# Nanobody mutations at the surface of a carrier domain

Target, a carrier domain-containing protein from Enterobacterales: MENNMMPGSALSSDLQLIRGELYAMLAYRLGRKKADIAGRLNLAADLYVDSLDWVEIEIGVAETFGVELKENDVASMQTVDDLLRFLVEALDAQRFNGK

Starting nanobody (VHH): QVQLVESGGGLVQAGDSLRLSCAASGRTLILFAMAWFRQAPGKEREFVAAINLADDTTYYADSVRGRFTISKDNAKNTVNLRMNSLKSEDTAIYYCAATRELPGDLSEIRGYISYWGQGTQVTVSS

Predicted structure:
Amino acid sequence: MENNMMPGSALSSDLQLIRGELYAMLAYRLGRKKADIAGRLNLAADLYVDSLDWVEIEIGVAETFGVELKENDVASMQTVDDLLRFLVEALDAQRFNGK
Amino acid sequence: QVQLVESGGGLVQAGDSLRLSCAASGRTLILFAMAWFRQAPGKEREFVAAINLADDTTYYADSVRGRFTISKDNAKNTVNLRMNSLKSEDTAIYYCAATRELPGDLSEIRGYISYWGQGTQVTVSS
């Protein structure tokens, strides 16, 4: 019988861990302090992410999370929270559909 | 697929305290915020309290601010509503709700609700 009470599978704790890793990766790739990253910030307007920075972010997301960003996904993202939501949904799909 | 199950409702007297819990199960990784709403007989479902699951910030309706506290318990996979100084006007069915997106302002959370619980009755007698 599978146990419903698993450590580390609690509501929001994986979300907060993923957010922390995403902020650290963004800070590193963009040359910012982690404390300067926040979900509401616009990637282009507030963090000045350009096309070269997006290449760095795509690499960082793949290396850190094992998730591929595609051009259609990137075109729809405005804020750090948009990226977090995409990442969380991709990781959830890997867990649900993967082995 | 997320299931939300409320518990802790009941009949209490004015001035009493009560604690509601909302257990979340299923694909809970994708939840960004959770909230409590309530619906009194003959009235529309109204917002009570919300919590942002990414950063733990909270927001309350004016009618409950200072009396109710929303919190989460990661170990139990629950979001709780502690209700102090209950009044007869608090009598309602209380619903747990959750989002797959975070509005820029928690006061706008109703438009983002993706999942509702079944509700638990709270009755406050004078």

The site comprised a target loop (G8 to S12) and helical residues within S13 to R19 and D81 to F96, mixing hydrophobic side chains with charged ones. Numbering is sequential along each chain and follows no antibody scheme. All structures and binding effects came from computation, not experiment. Each mutant was built from and compared with the template, the best design up to that point.

## CDR1 and the helix around target D92

L29->Y + I30->F was predicted to impair binding severely. In the template, binder L29 lay against target D14, V88, L91, D92 and R95, and binder I30 against D92. Two aromatic rings may have been too bulky here, although the mutant could not be placed reliably.

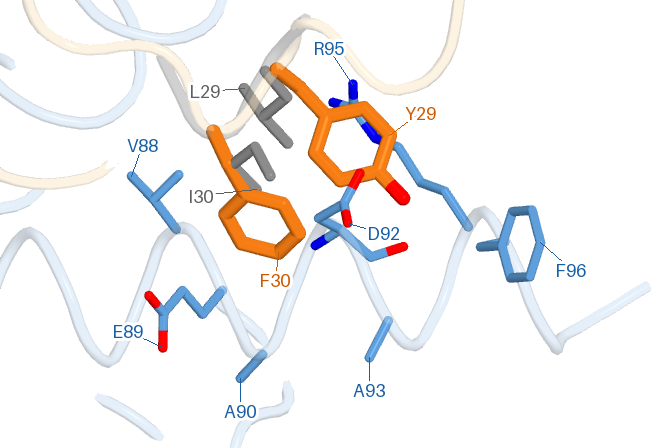
L29->Y + I30->F overlaid on the template pose near target V88, D92 and R95, with old side chains gray, new ones orange and target residues blue. Only one of the repeated predictions is pictured each time, with dashes for its possible hydrogen bonds; the text follows the consensus of the predictions, so the two can differ.

With R27->N + L102->R, predicted binding was much weaker and the pose uncertain. Binder R27 had formed a salt bridge with target D92 and rested on F96; asparagine is shorter and uncharged. In CDR3, the mutant put a positive charge on binder residue 102, which had only grazed target D81.

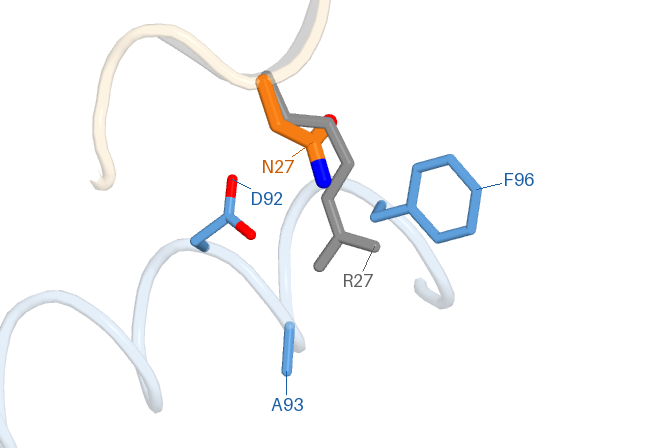
R27->N overlaid on the template pose near target D92 and F96.

The predicted effect of R27->D + T28->I was strongly negative, with no dependable pose. Aspartate would face target D92 with a like charge, plausibly turning attraction into repulsion. Binder T28 had made only marginal contact with target L11.

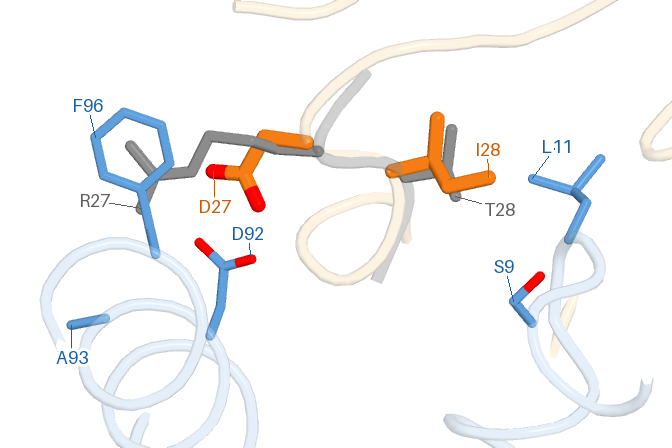
R27->D + T28->I overlaid on the template pose near target L11, D92 and F96.

R27->F + L29->D was expected to reduce affinity, though less drastically. The pose was again unresolved. Phenylalanine cannot form the salt bridge to target D92, and aspartate at binder position 29 would bring negative charge close to target D14 and D92.

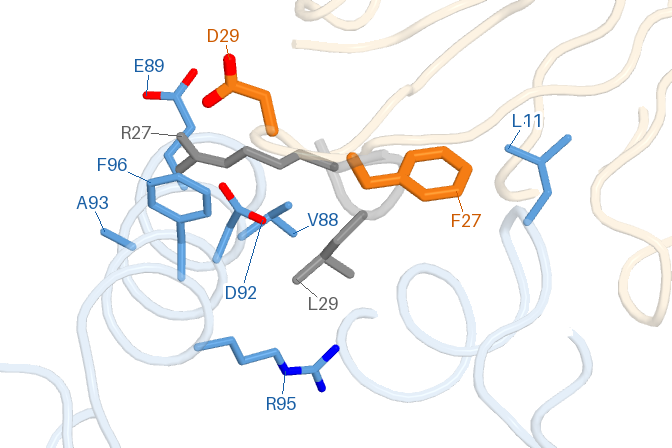
R27->F + L29->D overlaid on the template pose near target V88, D92 and F96.

By the model, L29->I + L31->Y was far less likely to bind. Isoleucine preserves hydrophobicity but branches nearer the backbone, while tyrosine enlarged a binder residue that had just brushed target L11 and L15. Without a trustworthy pose, neither mutation could be singled out.

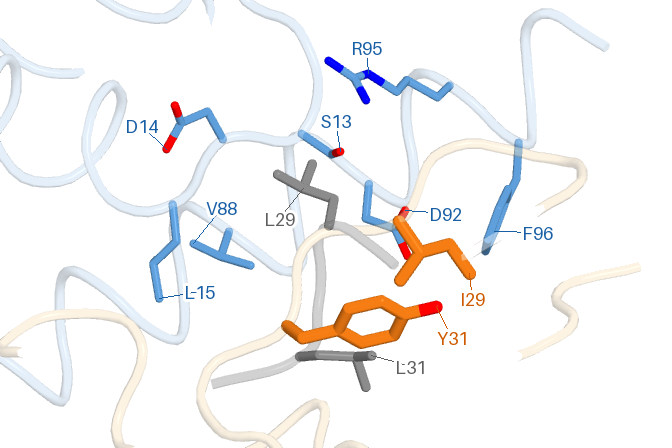
L29->I + L31->Y near target D14, L15, V88 and D92.

## CDR1 and CDR2 around target L15 and Q16

L29->Q + A54->K had a large negative predicted effect and left the placement in doubt. Glutamine would put a polar amide against target V88 and L91. Lysine may also have been too long for the spot where the small binder A54 met target L15.

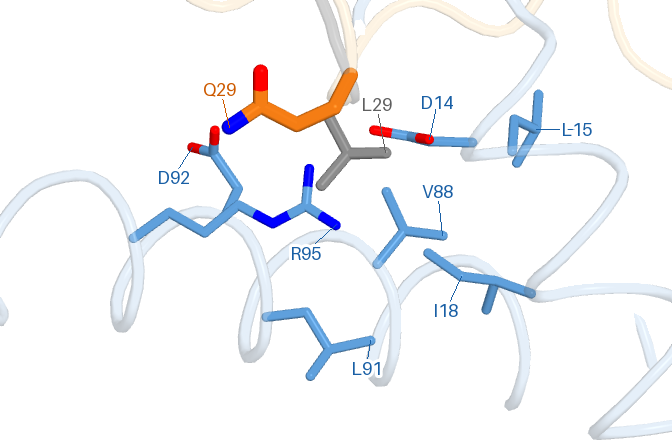
L29->Q overlaid on the template pose near target D14, V88, L91 and D92.

Predicted binding fell sharply with I30->L + L31->R, and no reliable complex emerged. The first mutation only reshaped the binder side chain touching target D92. The second introduced a charge near target L11 and L15, perhaps the more disruptive change.

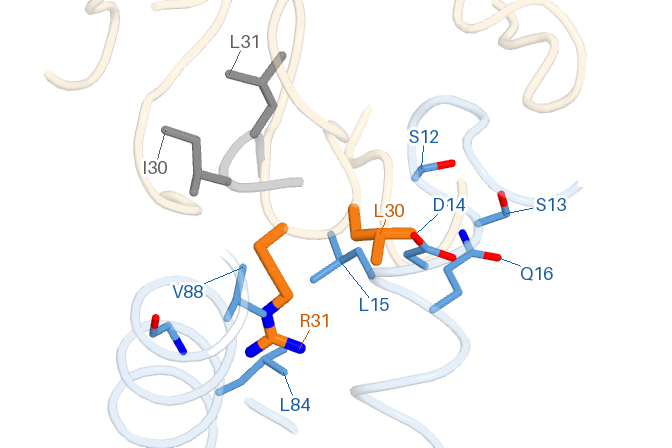
I30->L + L31->R overlaid on the template pose near target L15, R85 and V88.

M34->L + D56->T was expected to reduce affinity greatly. Binder M34 had contacted target L11, and binder D56 had hydrogen-bonded to target Q16. Both replacements branch closer to the backbone and might not reproduce those contacts, but the pose was too uncertain to tell.

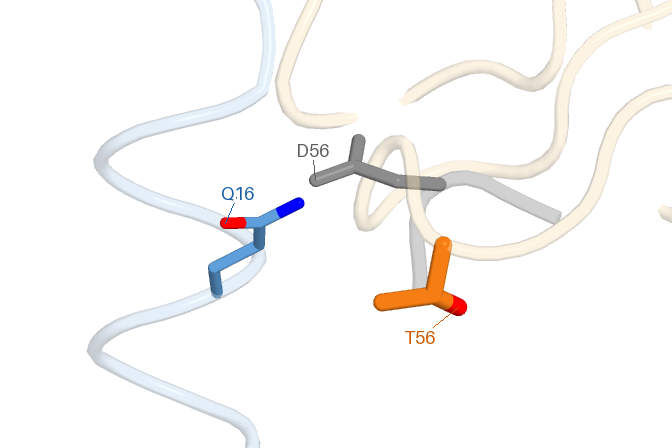
D56->T overlaid on the template pose near target Q16.

## Polar contacts across the three loops

For D55->N + R100->K, predicted binding was far weaker, with no settled pose. Binder D55 had lain at the edge of target Q16 and R19, and binder R100 had formed a salt bridge with target E89. Lysine retains the charge, so the loss may reflect arginine's particular geometry or the neutralization of D55.

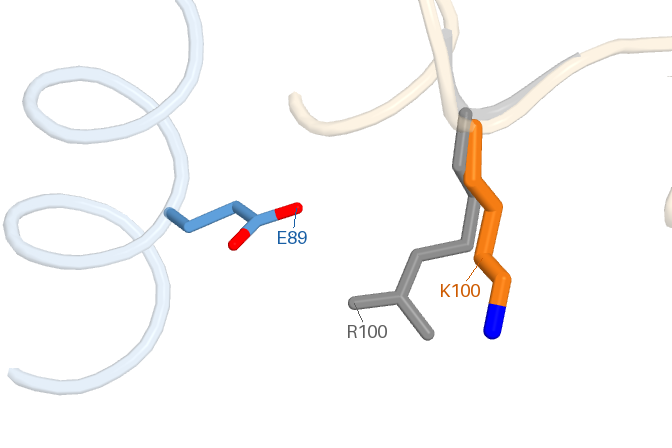
R100->K overlaid on the template pose near target E89.

R27->K + I30->K was predicted to impair binding heavily and could not be positioned with confidence. Both original binder residues had contacted target D92. Extra positive charge near that aspartate apparently did not compensate for losing arginine's flat guanidinium group and isoleucine's compact hydrophobic surface.

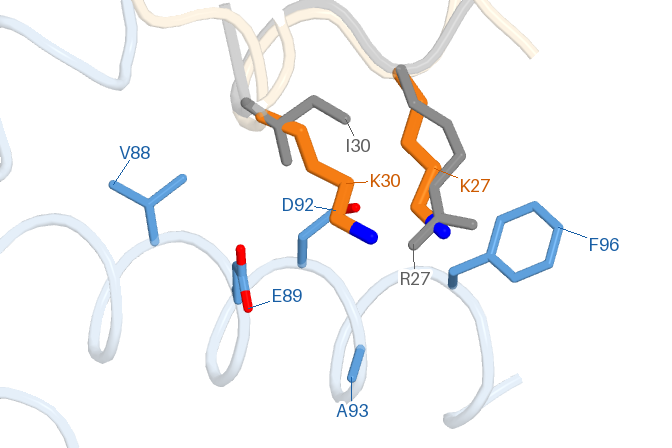
R27->K + I30->K near target E89, D92 and F96.

A54->Q + D56->E made binding much less likely in the model, with an unreliable pose. Both binder side chains grew longer, which could have crowded target L15 and displaced the hydrogen bond to target Q16.

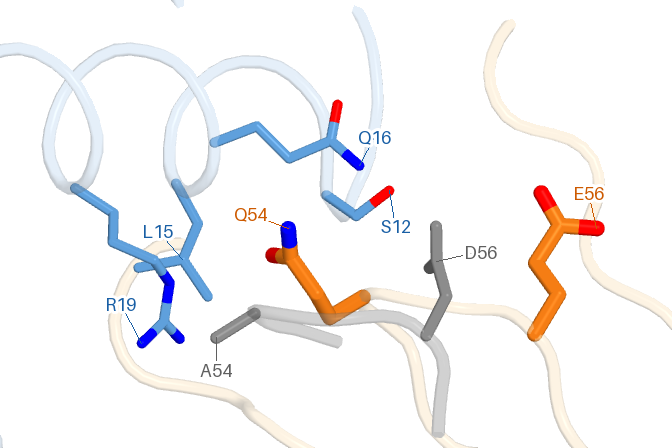
A54->Q + D56->E near target L15, Q16 and R19.

## CDR1 against the hydrophobic patch

The predicted effect of L29->D + F32->D was severely negative, and the pose was undetermined. Binder F32 had covered target L15, L84, R85 and V88. Burying carboxylates in place of this ring and binder L29 would probably cost more than any pairing with a target arginine could return.

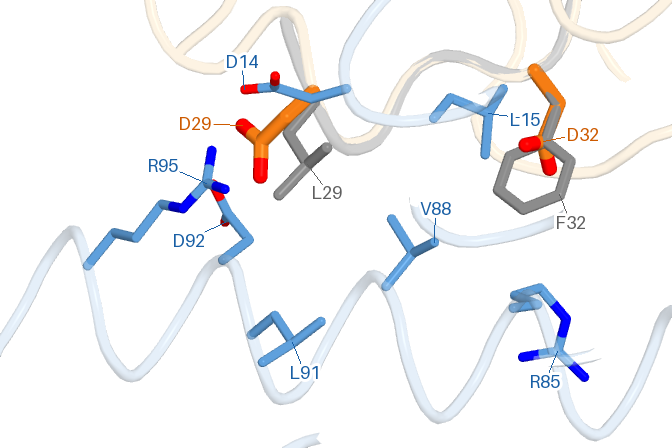
L29->D + F32->D overlaid on the template pose near target L15, R85, V88 and D92.

Despite its conservative chemistry, L29->I + F32->Y was expected to lower affinity substantially. No convincing pose was obtained. The added hydroxyl may have suited target L15 and L84 poorly, or the altered branching at binder position 29 may have been responsible.

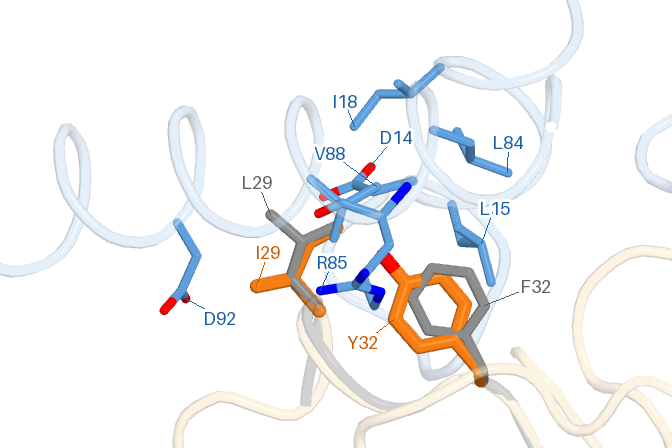
L29->I + F32->Y overlaid on the template pose near target L15, L84 and V88.

L31->F + F32->L was predicted to improve binding and became the template. Binder F31, like the leucine before it, only skimmed target L11 and L15. Binder L32 kept contact with target L15 and R85 but gave up L84 and V88.

Elsewhere, binder L53 gained a backbone hydrogen bond to target S12, and binder L102 settled against target D81. Binder L29 lost contact with target V88, and binder N74 lost its hydrogen bond to target S12. The smaller residue at 32 may have let the nanobody seat differently, although the two mutations were not separated.

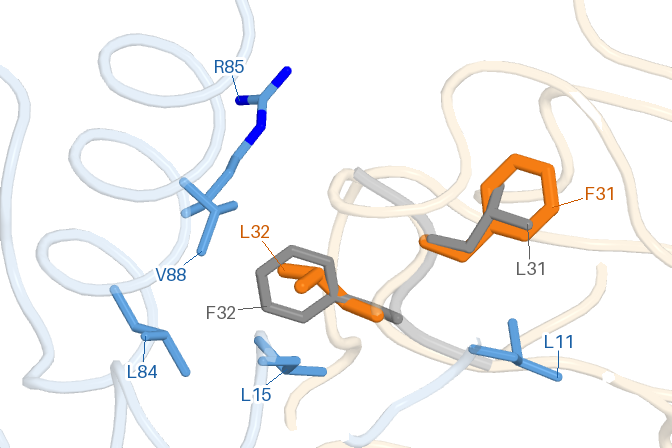
L31->F + F32->L near target L11, L15, L84, R85 and V88.

T28->L + L29->N gave much weaker predicted binding and an ill-defined pose. In the new template, binder T28 lightly touched target G8 and L11, while binder L29 lay against target D14, I18, L91 and D92. Asparagine would offer little hydrophobic surface to I18 and L91.

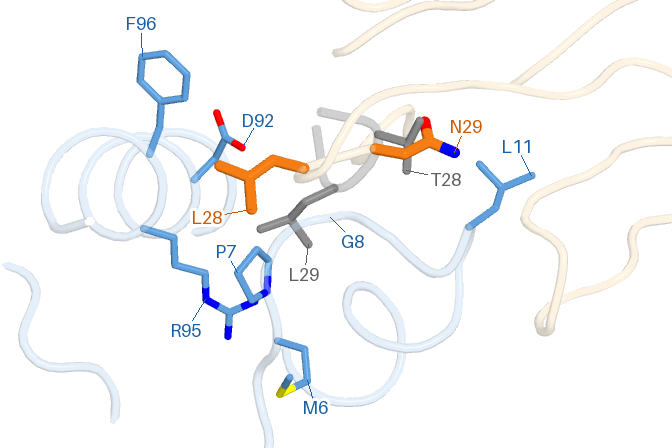
T28->L + L29->N overlaid on the template pose near target G8, L11 and D92.

## The margins of the interface

F31->L + T99->S was expected to enhance affinity and was carried forward. It restored the original leucine at binder position 31, still in slight contact with target L11 and L15, so phenylalanine there appeared dispensable. Neither threonine nor serine at binder position 99 engaged the target consistently, and binder N77 lost contact with target A10. The contacts did not explain the gain.

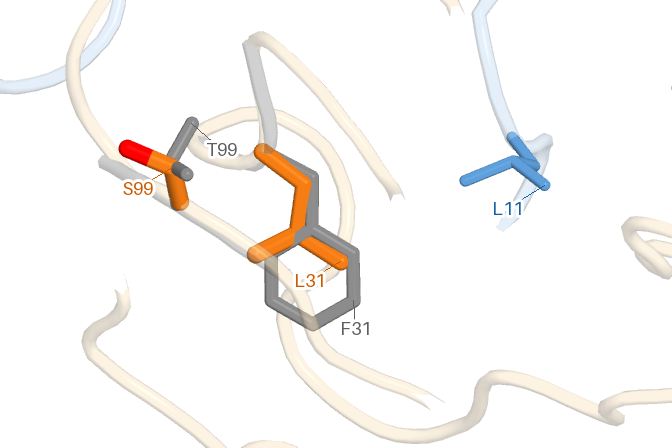
F31->L + T99->S, shown with target L11.

The model rated L31->M + D55->L far less likely to bind and offered no secure pose. Both binder positions had been peripheral, 31 near target L11 and L15, and 55 near target Q16 and R19. As with D55->N, a negative charge near R19 was removed, which may have mattered.

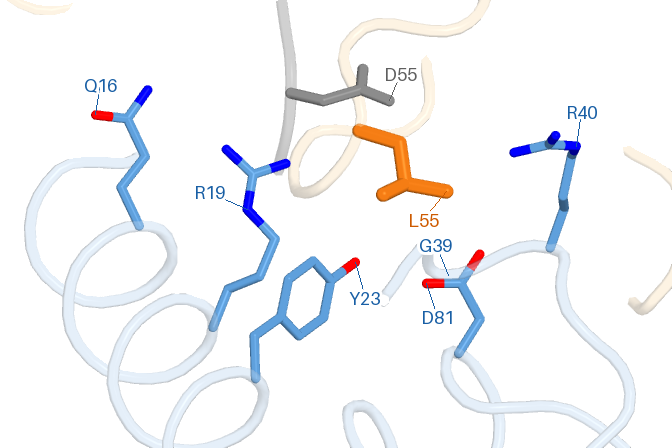
D55->L near target Q16, R19 and R40.

T57->S + L102->F had a positive predicted effect and became the template. Binder residue 57 had no persistent target contact before or after. Binder L102 had reached only target D81, whereas F102 also lay against L84 and R85. The ring plausibly supplied hydrophobic cover for L84, which binder residue 32 had vacated, though it was never tested alone. Binder A24 and T28 also gained packing against target L11, and binder L29 regained target V88.

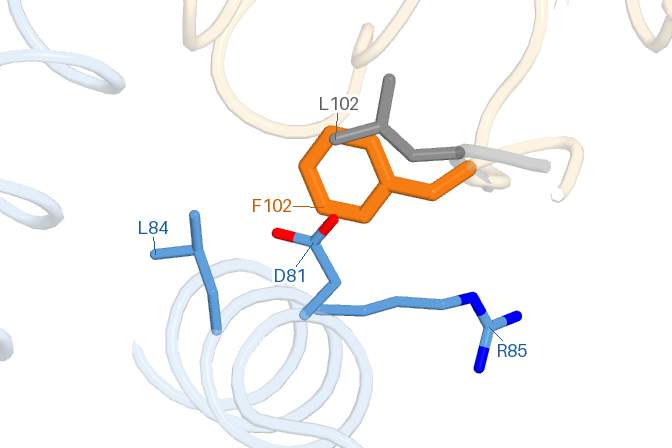
L102->F near target D81, L84 and R85.

L29->Q + D56->E was predicted to impair binding markedly, leaving the pose uncertain. Binder L29 had contacted target D14, I18, V88, L91 and D92, and binder D56 still bonded to target Q16. A polar amide at the first position and a longer acid at the second probably fitted these surroundings less well.

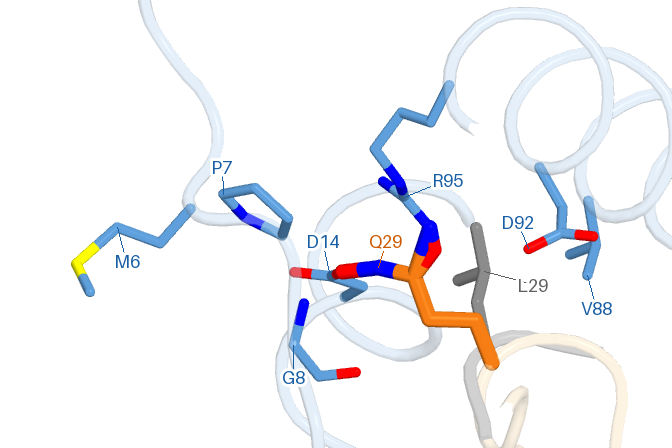
L29->Q near target D14, V88, D92 and R95.

## The complex as a whole

The best design carried F32->L + T57->S + T99->S + L102->F. Its predicted binding was far stronger than that of the starting nanobody, and its interface was modelled with confidence.

Its sequence: QVQLVESGGGLVQAGDSLRLSCAASGRTLILLAMAWFRQAPGKEREFVAAINLADDSTYYADSVRGRFTISKDNAKNTVNLRMNSLKSEDTAIYYCAASREFPGDLSEIRGYISYWGQGTQVTVSS

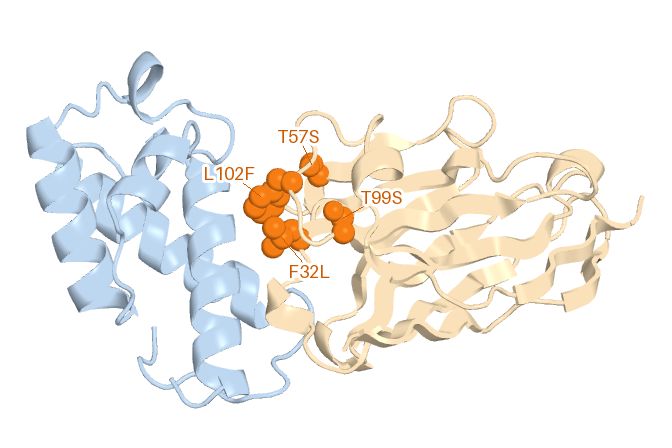
The whole complex, with the target pale blue, the binder pale orange and side chains that differ from the start as orange spheres.

The predictions favored a hydrophobic center on the binder: leucine at 29 against target I18, V88 and L91, leucine at 32 against L15 and R85, and phenylalanine at 102 across D81, L84 and R85. Binder L31, M34 and L53 helped enclose target L11, and the small binder A54 met target L15.

Around this center, the favored design paired binder R27, R100 and E101 with target D92, E89 and R85, respectively. Binder D56 hydrogen-bonded to target Q16, while binder framework residues K72, N74 and N77 bonded to target S12, S13 and the L11 backbone.

The predictions argued against replacing binder R27 or L29, even conservatively, against polar groups at 32, against long side chains at 54, and against altering D55 or D56. Because mutations always came in pairs, these preferences remain inferences, best supported at the repeatedly varied positions 27 and 29.